The target was a DUF3892 domain-containing protein from Sphingobacteriaceae.

Target sequence: MASYQVFCITKPNANSSHEHITHIGYYDAKTKVIIPVQAAIRRIDANPSEFYVQVGGEKAYVTVVRTKDHAPYIKTIPDGTKRDNLLSLERC

Starting antibody Fv, with each chain numbered sequentially: VH: QVQLVQSGAEVKKPGSSVKVSCKASGYTLTDFTIHWVRQAPGQGLEWIGYIRPEVGVTEYNQKFKDKATITADESTNTAYMELSSLRSEDTAVYYCARGTPFFDYWGQGTLVTVSS VL: DIQMTQSPSTLSASVGDRVTITCSASSSVDKVHWYQQKPGKAPKLLIYTTNKLQSGVPARFSGSGSGTEFTLTISSLQPDDFATYYCHQKSNSTSTFGQGTKVEVK

This is the structural model for those sequences.
């Protein structure tokens, strides 16, 4: 089962938090694909290993965060370093 | 332990080509981008380009798009950069670096000297 | 392409000094990374994502900035800190470096 590496994100400002990510980018073979976060959320719900970010020796899978007071958004699972690798990605 | 080990120094004539290798150990090459950066004698760092080995996608600094060709061999865990049509201005130390999303590990550098 | 301009190009300082290096981008960038390089050695990552300290880097190093202006600060210069420093940005698949700042003994 193939997983896609996210290489870029879009958000309104450099300091925007996870809940303001609007798009992610990945490659499907040699094709650059940019999708809305809502489409990414649907795919993660269908397959929890669909998207990942790679920092250090292990993949950090992209997960969906749901709270009562905010629309769903995406985040990486912490790898023990406390760095958030998703927000470190370049802008699409 | 992550390590990038590059091939040894090269002395080349103008008009020839050179292929520099960058062997990764301590991780799987396809997990990260590999960037190439050059440093001419006494000069700063200049980004050449990268490969995403998992998918084979490359991107190049426009200055180098007709000079450099970046490849990867998953079976040997090694990335390569070939420089063509060498000129004396191509004399530099060439580094490979692992980047996702920043350059956290660097090779030791390969000096390429182009002299007539 | 986004050009990164460092200032100063050369900085003479003494142990214990507070050192500030500036990196200016030709257009807005989201984040800047900083590297230290000593003669004959490969660069070493110091600061990533503008203000995050790489593992094993002393706490006297810090980074800040946004938009087009970014800084690297060494709060109290130590003998090990005499080196050349580079800023770096990556956006839309391309990378550029500043021209470097050499920090040397006064």
């Amino acid at each position: 089962m193939a997983s896609y590496q996210v290489f870029c994100i879009t958000k309104p400002n450099a300091n925007s938090s996870h809940e303001h990510i609007t798009h992610i980018g990945y490659y499907d073979a040699k094709t650059k694909v940019i999708i809305p976060v809502q489409a990414a959320i649907r795919r993660i719900d269908a397959n929890p290993s669909e998207f990942y970010v790679q920092v250090g020796g292990e993949k950090a899978y992209v997960t969906v965060v749901r709270t009562k007071d905010h629309a769903p958004y995406i985040k990486t699972i912490p790898d023990g370093t406390k760095r958030d690798n998703l927000l470190s990605l370049e802008r699409c | 332990q992550v390590q990038l080990v590059q091939s040894g120094a090269e002395v080349k004539k103008p008009g020839s080509s050179v292929k520099v290798s960058c062997k990764a150990s301590g991780y799987t090459l396809t997990d990260f981008t590999i960037h190439w950066v050059r440093q001419a004698p006494g000069q700063g760092l200049e980004w050449i380009g990268y490969i995403r080995p998992e998918v084979g996608v490359t991107e190049y600094n426009q200055k180098f798009k007709d000079k450099a060709t970046i490849t990867a061999d998953e079976s040997t865990n090694t990335a390569y950069m070939e420089l063509s049509s060498l000129r004396s201005e191509d004399t530099a130390v060439y580094y490979c670096a692992r980047g996702t999303p920043f350059f956290d590990y660097w090779g030791q550098g390969t000096l390429v000297t182009v002299s007539s | 392409d986004i050009q990164m301009t460092q200032s100063p190009s050369t900085l003479s300082a003494s142990v214990g000094d507070r050192v500030t290096i500036t990196c200016s981008a030709s257009s807005s960038v989201d984040k800047v990374h900083w590297y230290q390089q000593k003669p004959g050695k490969a660069p070493k990552l110091l600061i990533y994502t503008t203000n995050k300290l790489q593992s094993g880097v002393p706490a006297r190093f810090s980074g800040s900035g946004s938009g087009t202006e970014f800084t690297l600060t060494i709060s109290s210069l130590q003998p090990d800190d005499f080196a050349t420093y580079y800023c770096h940005q990556k956006s839309n698949s391309t990378s550029t470096f500043g021209q470097g700042t050499k920090v040397e003994v006064k």

All structures and binding outcomes here were computed, and none was tested by experiment.

## Step 1: heavy 56

Replacing heavy glycine 56 with tyrosine, in CDR-H2, left predicted binding about the same. The glycine had only grazed target Lys30, and the much larger ring did no more. The starting design remained the current lead.

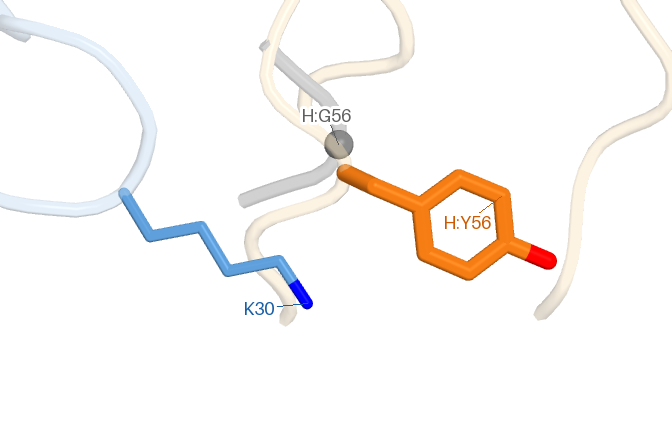
Heavy glycine 56 to tyrosine beside target Lys30, with the old residue in gray, the new in orange and the target's residues in blue. Each close-up shows one of several predicted models, with close polar atoms joined by dashes; the description keeps to bonds found in a majority of the models.

## Step 2: light 92

With light asparagine 92 changed to isoleucine in CDR-L3, the design was predicted to bind far more tightly and became the current lead. Asparagine had only brushed target Glu90, Arg91 and Cys92. Isoleucine packed against target Phe7 and Glu90, and its backbone hydrogen-bonded to Glu90. A branched hydrocarbon probably suited the aromatic surface better than a polar amide. Elsewhere, heavy Asp31 and Thr100 gained hydrogen bonds to target Gln5 and Gly56, respectively, while heavy Val57 lost its packing on target Lys30.

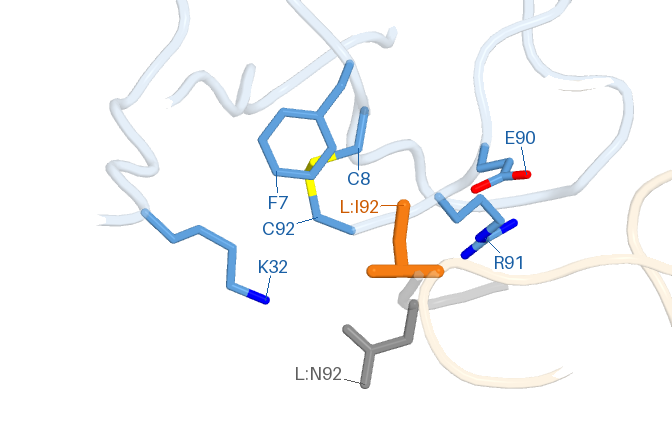
Light asparagine 92 to isoleucine, with target Phe7, Cys8, Glu90, Arg91 and Cys92.

## Step 3: heavy 102

Heavy phenylalanine 102 to isoleucine, in CDR-H3, made predicted binding much weaker and was dropped. The ring had rested on target Val55 and Gly56, whereas isoleucine merely skimmed target Arg83. Nearby, heavy Thr100 lost its backbone-to-backbone hydrogen bond and packing with target Gly56. Hydrophobicity alone seemed insufficient here without the ring's reach and flat shape.

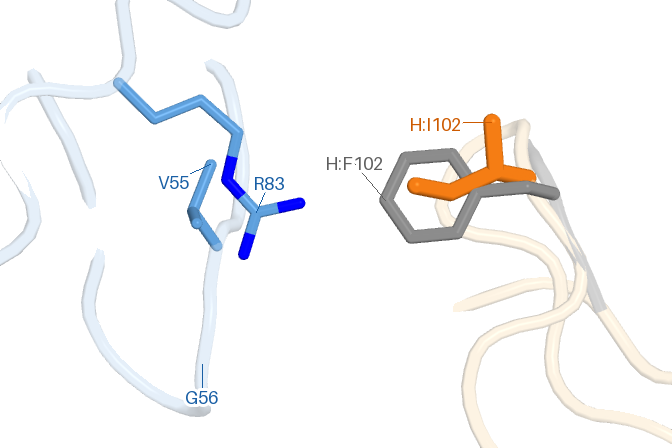
Heavy phenylalanine 102 to isoleucine, with target Val55, Gly56 and Arg83.

## Step 4: heavy 100 and 101, light 49

This step combined heavy threonine 100 to asparagine, heavy proline 101 to valine and light threonine 49 to leucine. The modelled interface improved, and all three passed into the current lead.

In CDR-H3, heavy Asn100 exchanged the threonine's contacts with target Gly56 for hydrogen bonds to target Gln5 and the Gln54 backbone, a natural role for an amide that can both donate and accept. Heavy Val101 packed on hydrophobic target Val55, whereas proline had lain against target Glu90. In CDR-L2, light Leu49 kept the packing on target Ser88 but gave up the threonine's hydrogen bond. The gain could not be assigned to any single replacement.

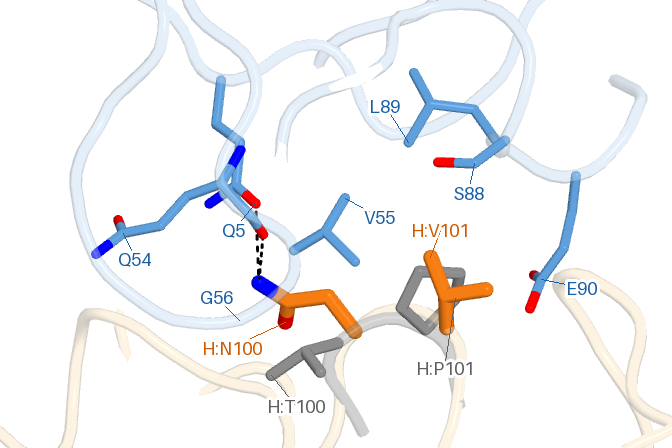
Heavy threonine 100 to asparagine and proline 101 to valine, with target Gln5, Gln54, Val55, Gly56 and Glu90.

## Step 5: heavy 104

Heavy aspartate 104 to asparagine scored level with the current lead and was not retained. Both side chains made only glancing contact with target Gly56, so the negative charge at this CDR-H3 position appeared to matter little.

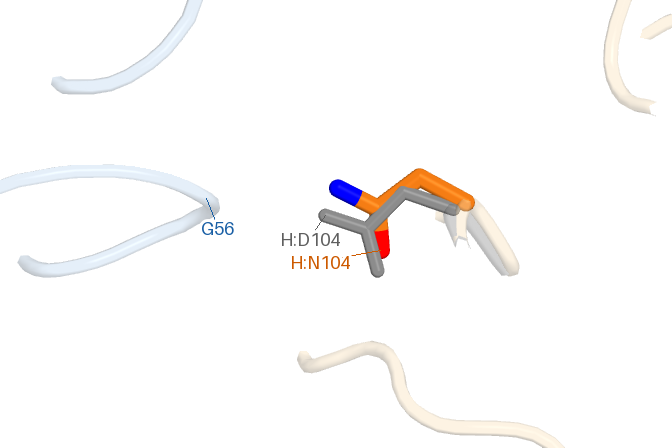
Heavy aspartate 104 to asparagine near target Gly56.

## Step 6: heavy 100

Changing heavy asparagine 100 to aspartate gave a design far inferior by the score, and asparagine stayed. The variant could not be placed on the target with confidence, so its contacts were unknown. Asparagine had hydrogen-bonded to target Gln5 and the Gln54 backbone. Aspartate has nearly the same shape, but its side chain is charged and cannot donate a hydrogen bond, which may have been costly among these neutral partners.

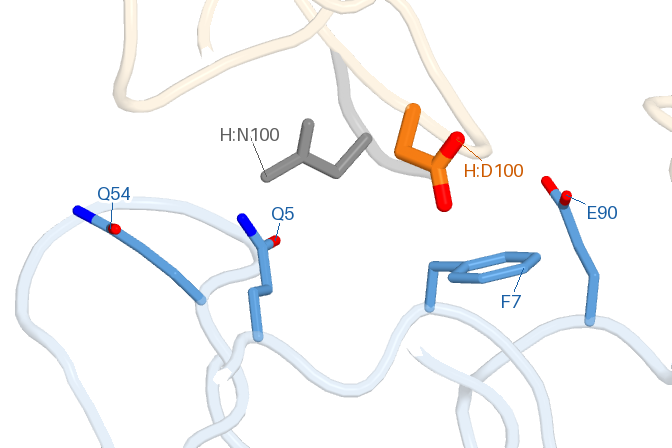
Heavy asparagine 100 to aspartate, laid onto the earlier design's pose, with target Gln5, Phe7, Gln54 and Glu90.

## Step 7: heavy 102, light 48 and 92

Heavy phenylalanine 102 to leucine, light tyrosine 48 to threonine and light isoleucine 92 to alanine were made together. The modelled interface deteriorated sharply, and the set was discarded.

Heavy Leu102 barely reached target Val55, on which the ring had packed. Light Ala92 packed on target Glu90 but lacked the isoleucine's backbone hydrogen bond and its packing on target Phe7, Cys8 and Cys92. Light framework position 48 only grazed target Arg83 with either residue. The lost packing echoed steps 2 and 3, though each replacement's share was unresolved.

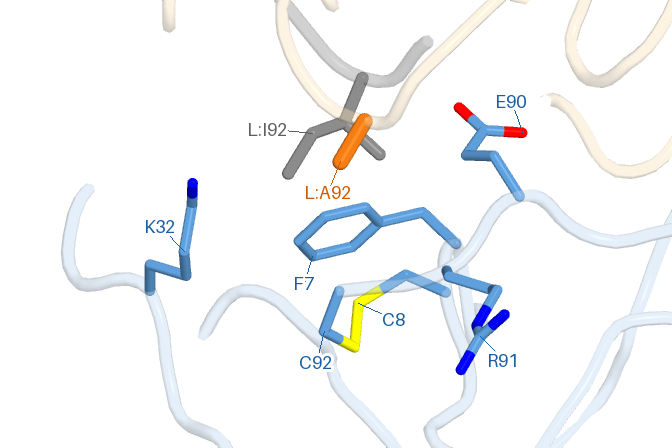
Light isoleucine 92 to alanine, with target Phe7, Cys8, Glu90 and Cys92.

## Step 8: light 90

Predicted binding was far weaker after light lysine 90 to tryptophan, in CDR-L3, so the current lead stood. Lysine had packed against target Glu90 and formed a salt bridge with it. The neutral indole hardly touched that residue, the pose shifted, and light Ile92 lost its backbone hydrogen bond to the same glutamate. New contacts, including a salt bridge from light Asp30 to target Lys11, evidently did not compensate.

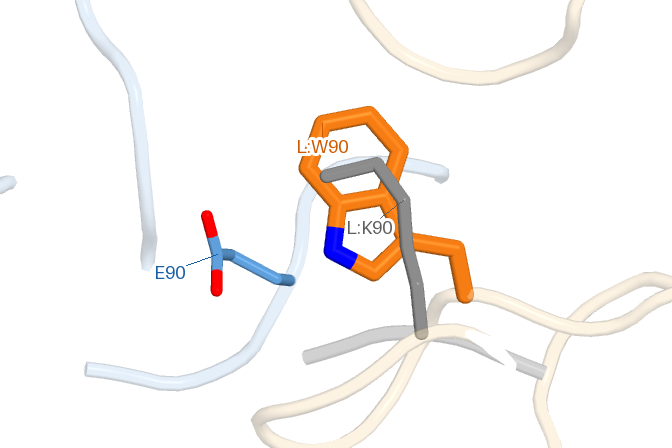
Light lysine 90 to tryptophan beside target Glu90.

## Step 9: light 90

The variant carrying light lysine 90 to tyrosine was predicted to bind much more weakly and was set aside. Again the salt bridge and packing with target Glu90 gave way to a faint touch, and the pose moved. Both aromatic replacements suggested that a flexible, positively charged side chain helped hold the antibody in position.

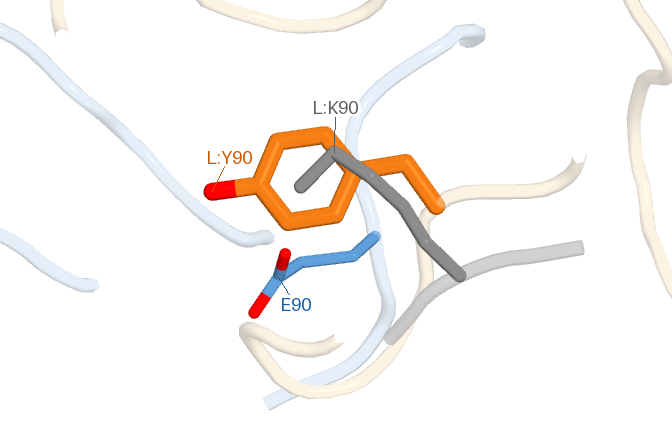
Light lysine 90 to tyrosine beside target Glu90.

## Step 10: light 49

Light leucine 49 to phenylalanine was inferior by the score and was not kept. The ring preserved the packing on target Ser88 and also reached target Val55, while heavy Asp31 lost its packing on target Gln54. The contacts did not clearly explain the decline, though a rigid ring may have fitted less comfortably than leucine.

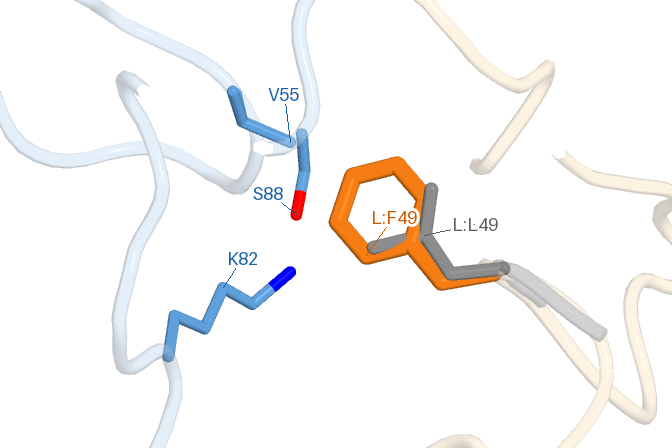
Light leucine 49 to phenylalanine, with target Val55, Lys82 and Ser88.

## Step 11: heavy 31

Heavy aspartate 31 to serine, in CDR-H1, made no appreciable difference to predicted binding, and aspartate was retained. It had packed on target Gln54, whereas the shorter serine only brushed target Gln5 and Gln54. Neither that packing nor the charge seemed important.

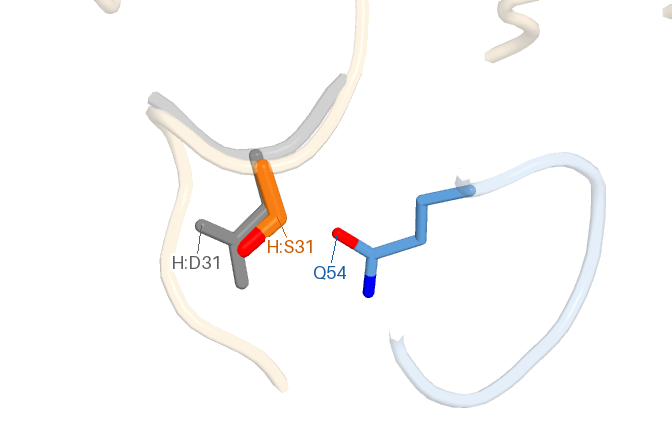
Heavy aspartate 31 to serine beside target Gln54.

## Step 12: light 31

When light lysine 31 was replaced by arginine in CDR-L1, predicted binding was stronger, and the variant became the current lead. In the preceding lead, lysine had no stable contact with the target. Arginine hydrogen-bonded to the backbone of target Ser88, while heavy Val101 gained packing on target Leu89 and light Tyr48 gained a hydrogen bond to target Arg83. With the charge unchanged, the benefit probably came from the guanidinium group's longer reach and broader hydrogen-bonding edge.

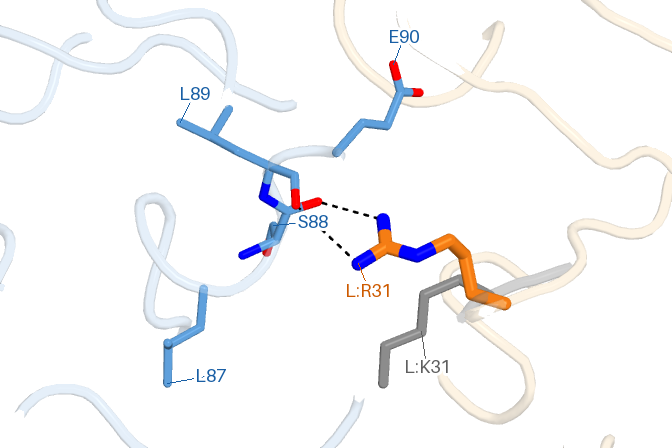
Light lysine 31 to arginine, with target Leu87, Ser88, Leu89 and Glu90.

## Step 13: heavy 31

The modelled interface was essentially as good after heavy aspartate 31 to leucine as before, and the current lead was unchanged. Leucine packed on target Gln54 as aspartate had, and its backbone hydrogen-bonded to target Gln5. Heavy Gly56 also gained a backbone hydrogen bond to target Lys30, without an overall benefit. Acidic, small polar and hydrophobic residues had now all scored alike at heavy 31.

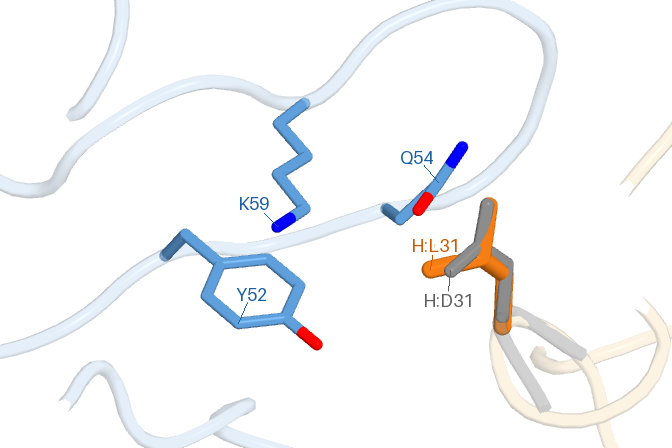
Heavy aspartate 31 to leucine, with target Tyr52, Gln54 and Lys59.

## Step 14: light 30

Light aspartate 30 to tryptophan, in CDR-L1, was predicted to bind about as tightly as the current lead and was not adopted. Aspartate had packed on target Ala14 and formed a salt bridge with target Arg91. Tryptophan spread across target Lys11, Asn13, Ala14, Glu90 and Arg91. Light Arg31 gained contacts with target Leu87 and Ser88, but light Tyr48 lost its hydrogen bond to target Arg83. The broader packing may have just offset the lost polar interactions.

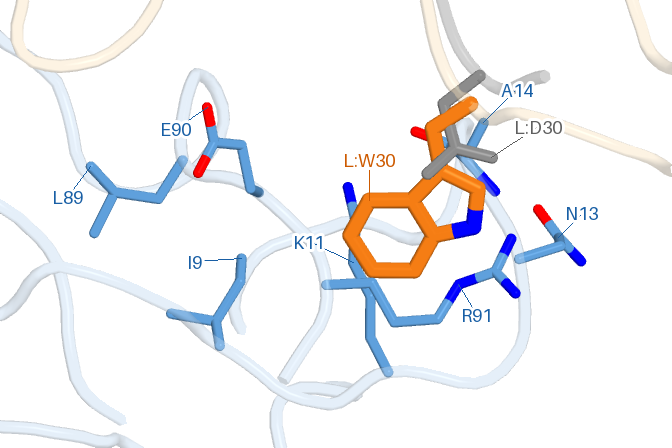
Light aspartate 30 to tryptophan, with target Lys11, Asn13, Ala14, Glu90 and Arg91.

## Step 15: light 30

With light aspartate 30 to tyrosine, the modelled interface deteriorated, so aspartate stayed. Tyrosine packed on target Lys11, Asn13, Ala14 and Arg91 and hydrogen-bonded to the Lys11 backbone. Like tryptophan, it gave up the salt bridge. This time, however, light Ile92 also lost its backbone hydrogen bond to target Glu90 and its packing on target Cys92, which might account for the difference between the two rings.

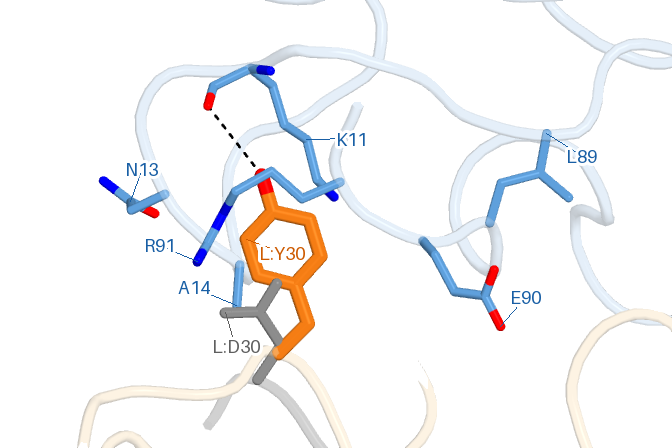
Light aspartate 30 to tyrosine, with target Lys11, Asn13, Ala14 and Arg91.

## Step 16: light 49

Replacing light leucine 49 with histidine led to weaker predicted binding, and leucine was kept. Both packed on target Ser88, but the contacts gained in step 12 between heavy Val101 and target Leu89, and between light Tyr48 and target Arg83, disappeared. Heavy Phe102 picked up packing on target Arg83. Together with step 10, this suggested that an aliphatic side chain fitted here better than a ring, polar or not.

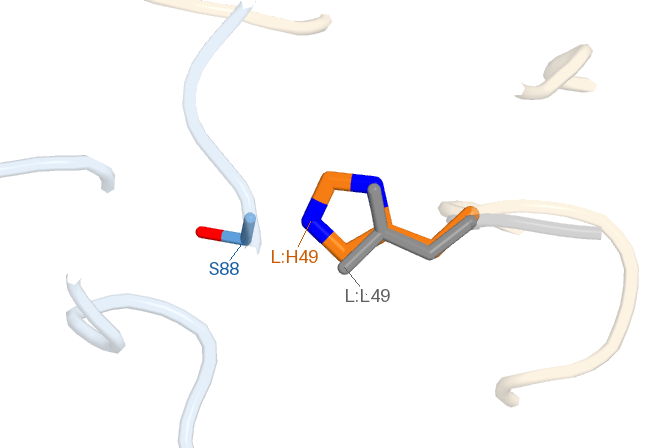
Light leucine 49 to histidine beside target Ser88.

## Step 17: heavy 57 and 100, light 92

The combination of heavy valine 57 to isoleucine, heavy asparagine 100 to threonine and light isoleucine 92 to serine was greatly inferior by the score and was not carried forward.

Heavy Ile57 packed on target Tyr27 and Lys30 just as valine had. Heavy Thr100 still hydrogen-bonded to the target Gln54 backbone, but no longer to Gln5. Light Ser92 only skimmed target Glu90 and Arg91, losing the isoleucine's packing and backbone hydrogen bond. Light Arg31 also lost its bond to target Ser88. The changes at heavy 100 and light 92 were the likelier causes, but this step could not separate them.

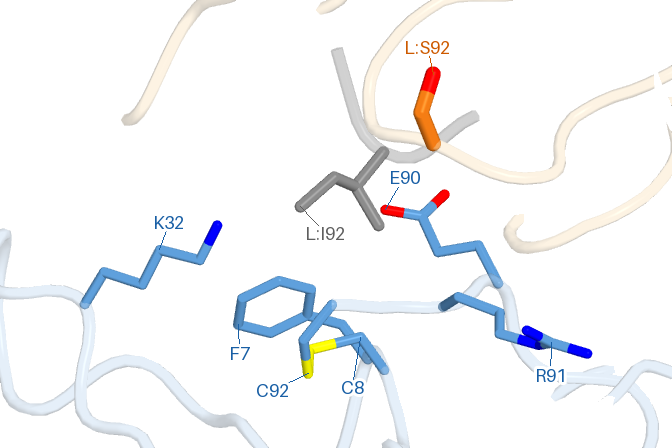
Light isoleucine 92 to serine, with target Phe7, Glu90, Arg91 and Cys92.

## Step 18: heavy 52 and 56, light 92

Heavy arginine 52 to glycine, heavy glycine 56 to lysine and light isoleucine 92 to leucine together made predicted binding far weaker, and the current lead stood. No reliable pose emerged, so the new contacts could not be read.

Glycine removed a CDR-H2 side chain that had packed on target Phe7 and Tyr27. Lysine added a positive charge near target Lys30, and leucine altered the branching of the side chain that had met target Phe7 and Cys92. Any of these could have contributed.

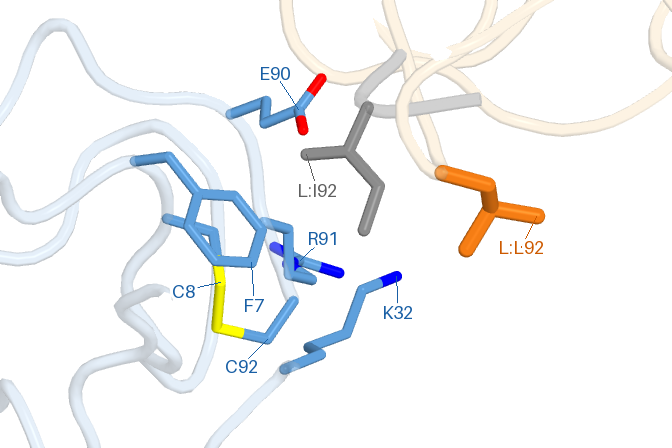
Light isoleucine 92 to leucine, with target Phe7, Cys8, Glu90 and Cys92.

## The final design

The best design overall came from step 12. It carried heavy threonine 100 to asparagine and proline 101 to valine, with light lysine 31 to arginine, threonine 49 to leucine and asparagine 92 to isoleucine. It was predicted to bind far more tightly than the starting antibody, and its interface was modelled with confidence.

Final sequence: VH: QVQLVQSGAEVKKPGSSVKVSCKASGYTLTDFTIHWVRQAPGQGLEWIGYIRPEVGVTEYNQKFKDKATITADESTNTAYMELSSLRSEDTAVYYCARGNVFFDYWGQGTLVTVSS VL: DIQMTQSPSTLSASVGDRVTITCSASSSVDRVHWYQQKPGKAPKLLIYLTNKLQSGVPARFSGSGSGTEFTLTISSLQPDDFATYYCHQKSISTSTFGQGTKVEVK

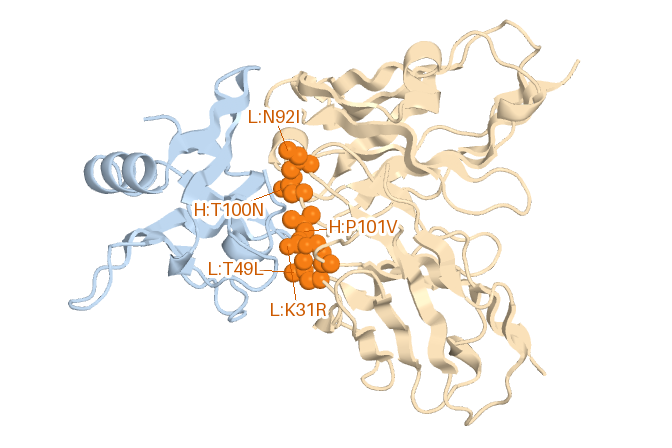
The whole final complex, with the target in pale blue, the antibody in pale orange and the side chains that differ from the start as orange spheres.

## What the target wanted

On the light chain, the predictions favored a branched hydrophobic isoleucine at 92 against target Phe7 and Cys92, a positively charged lysine at 90 paired with target Glu90, and arginine at 31 reaching the target Ser88 backbone. On the heavy chain, they favored the phenylalanine ring at 102 against target Val55 and a neutral amide at 100 bonding to target Gln5 and Gln54.

Heavy Val101 and light Leu49 supplied aliphatic packing, though they entered only as part of a group. Heavy Phe32 on target Gln54, heavy Arg52, Val55 and Val57 around target Tyr27, and light Tyr48 at target Arg83 also lined the interface but were never tested singly. Heavy 31, 56 and 104 tolerated the single replacements tried, and light 30 accepted tryptophan in place of its salt-bridging aspartate.

The predictions argued against aromatic rings at light 49 and 90, tyrosine at light 30, aspartate at heavy 100, aliphatic substitutes at heavy 102 and, less directly, small residues at light 92. They gave no reward for added contact area in itself, favoring side chains whose shape, charge and hydrogen bonding matched their partners on the target.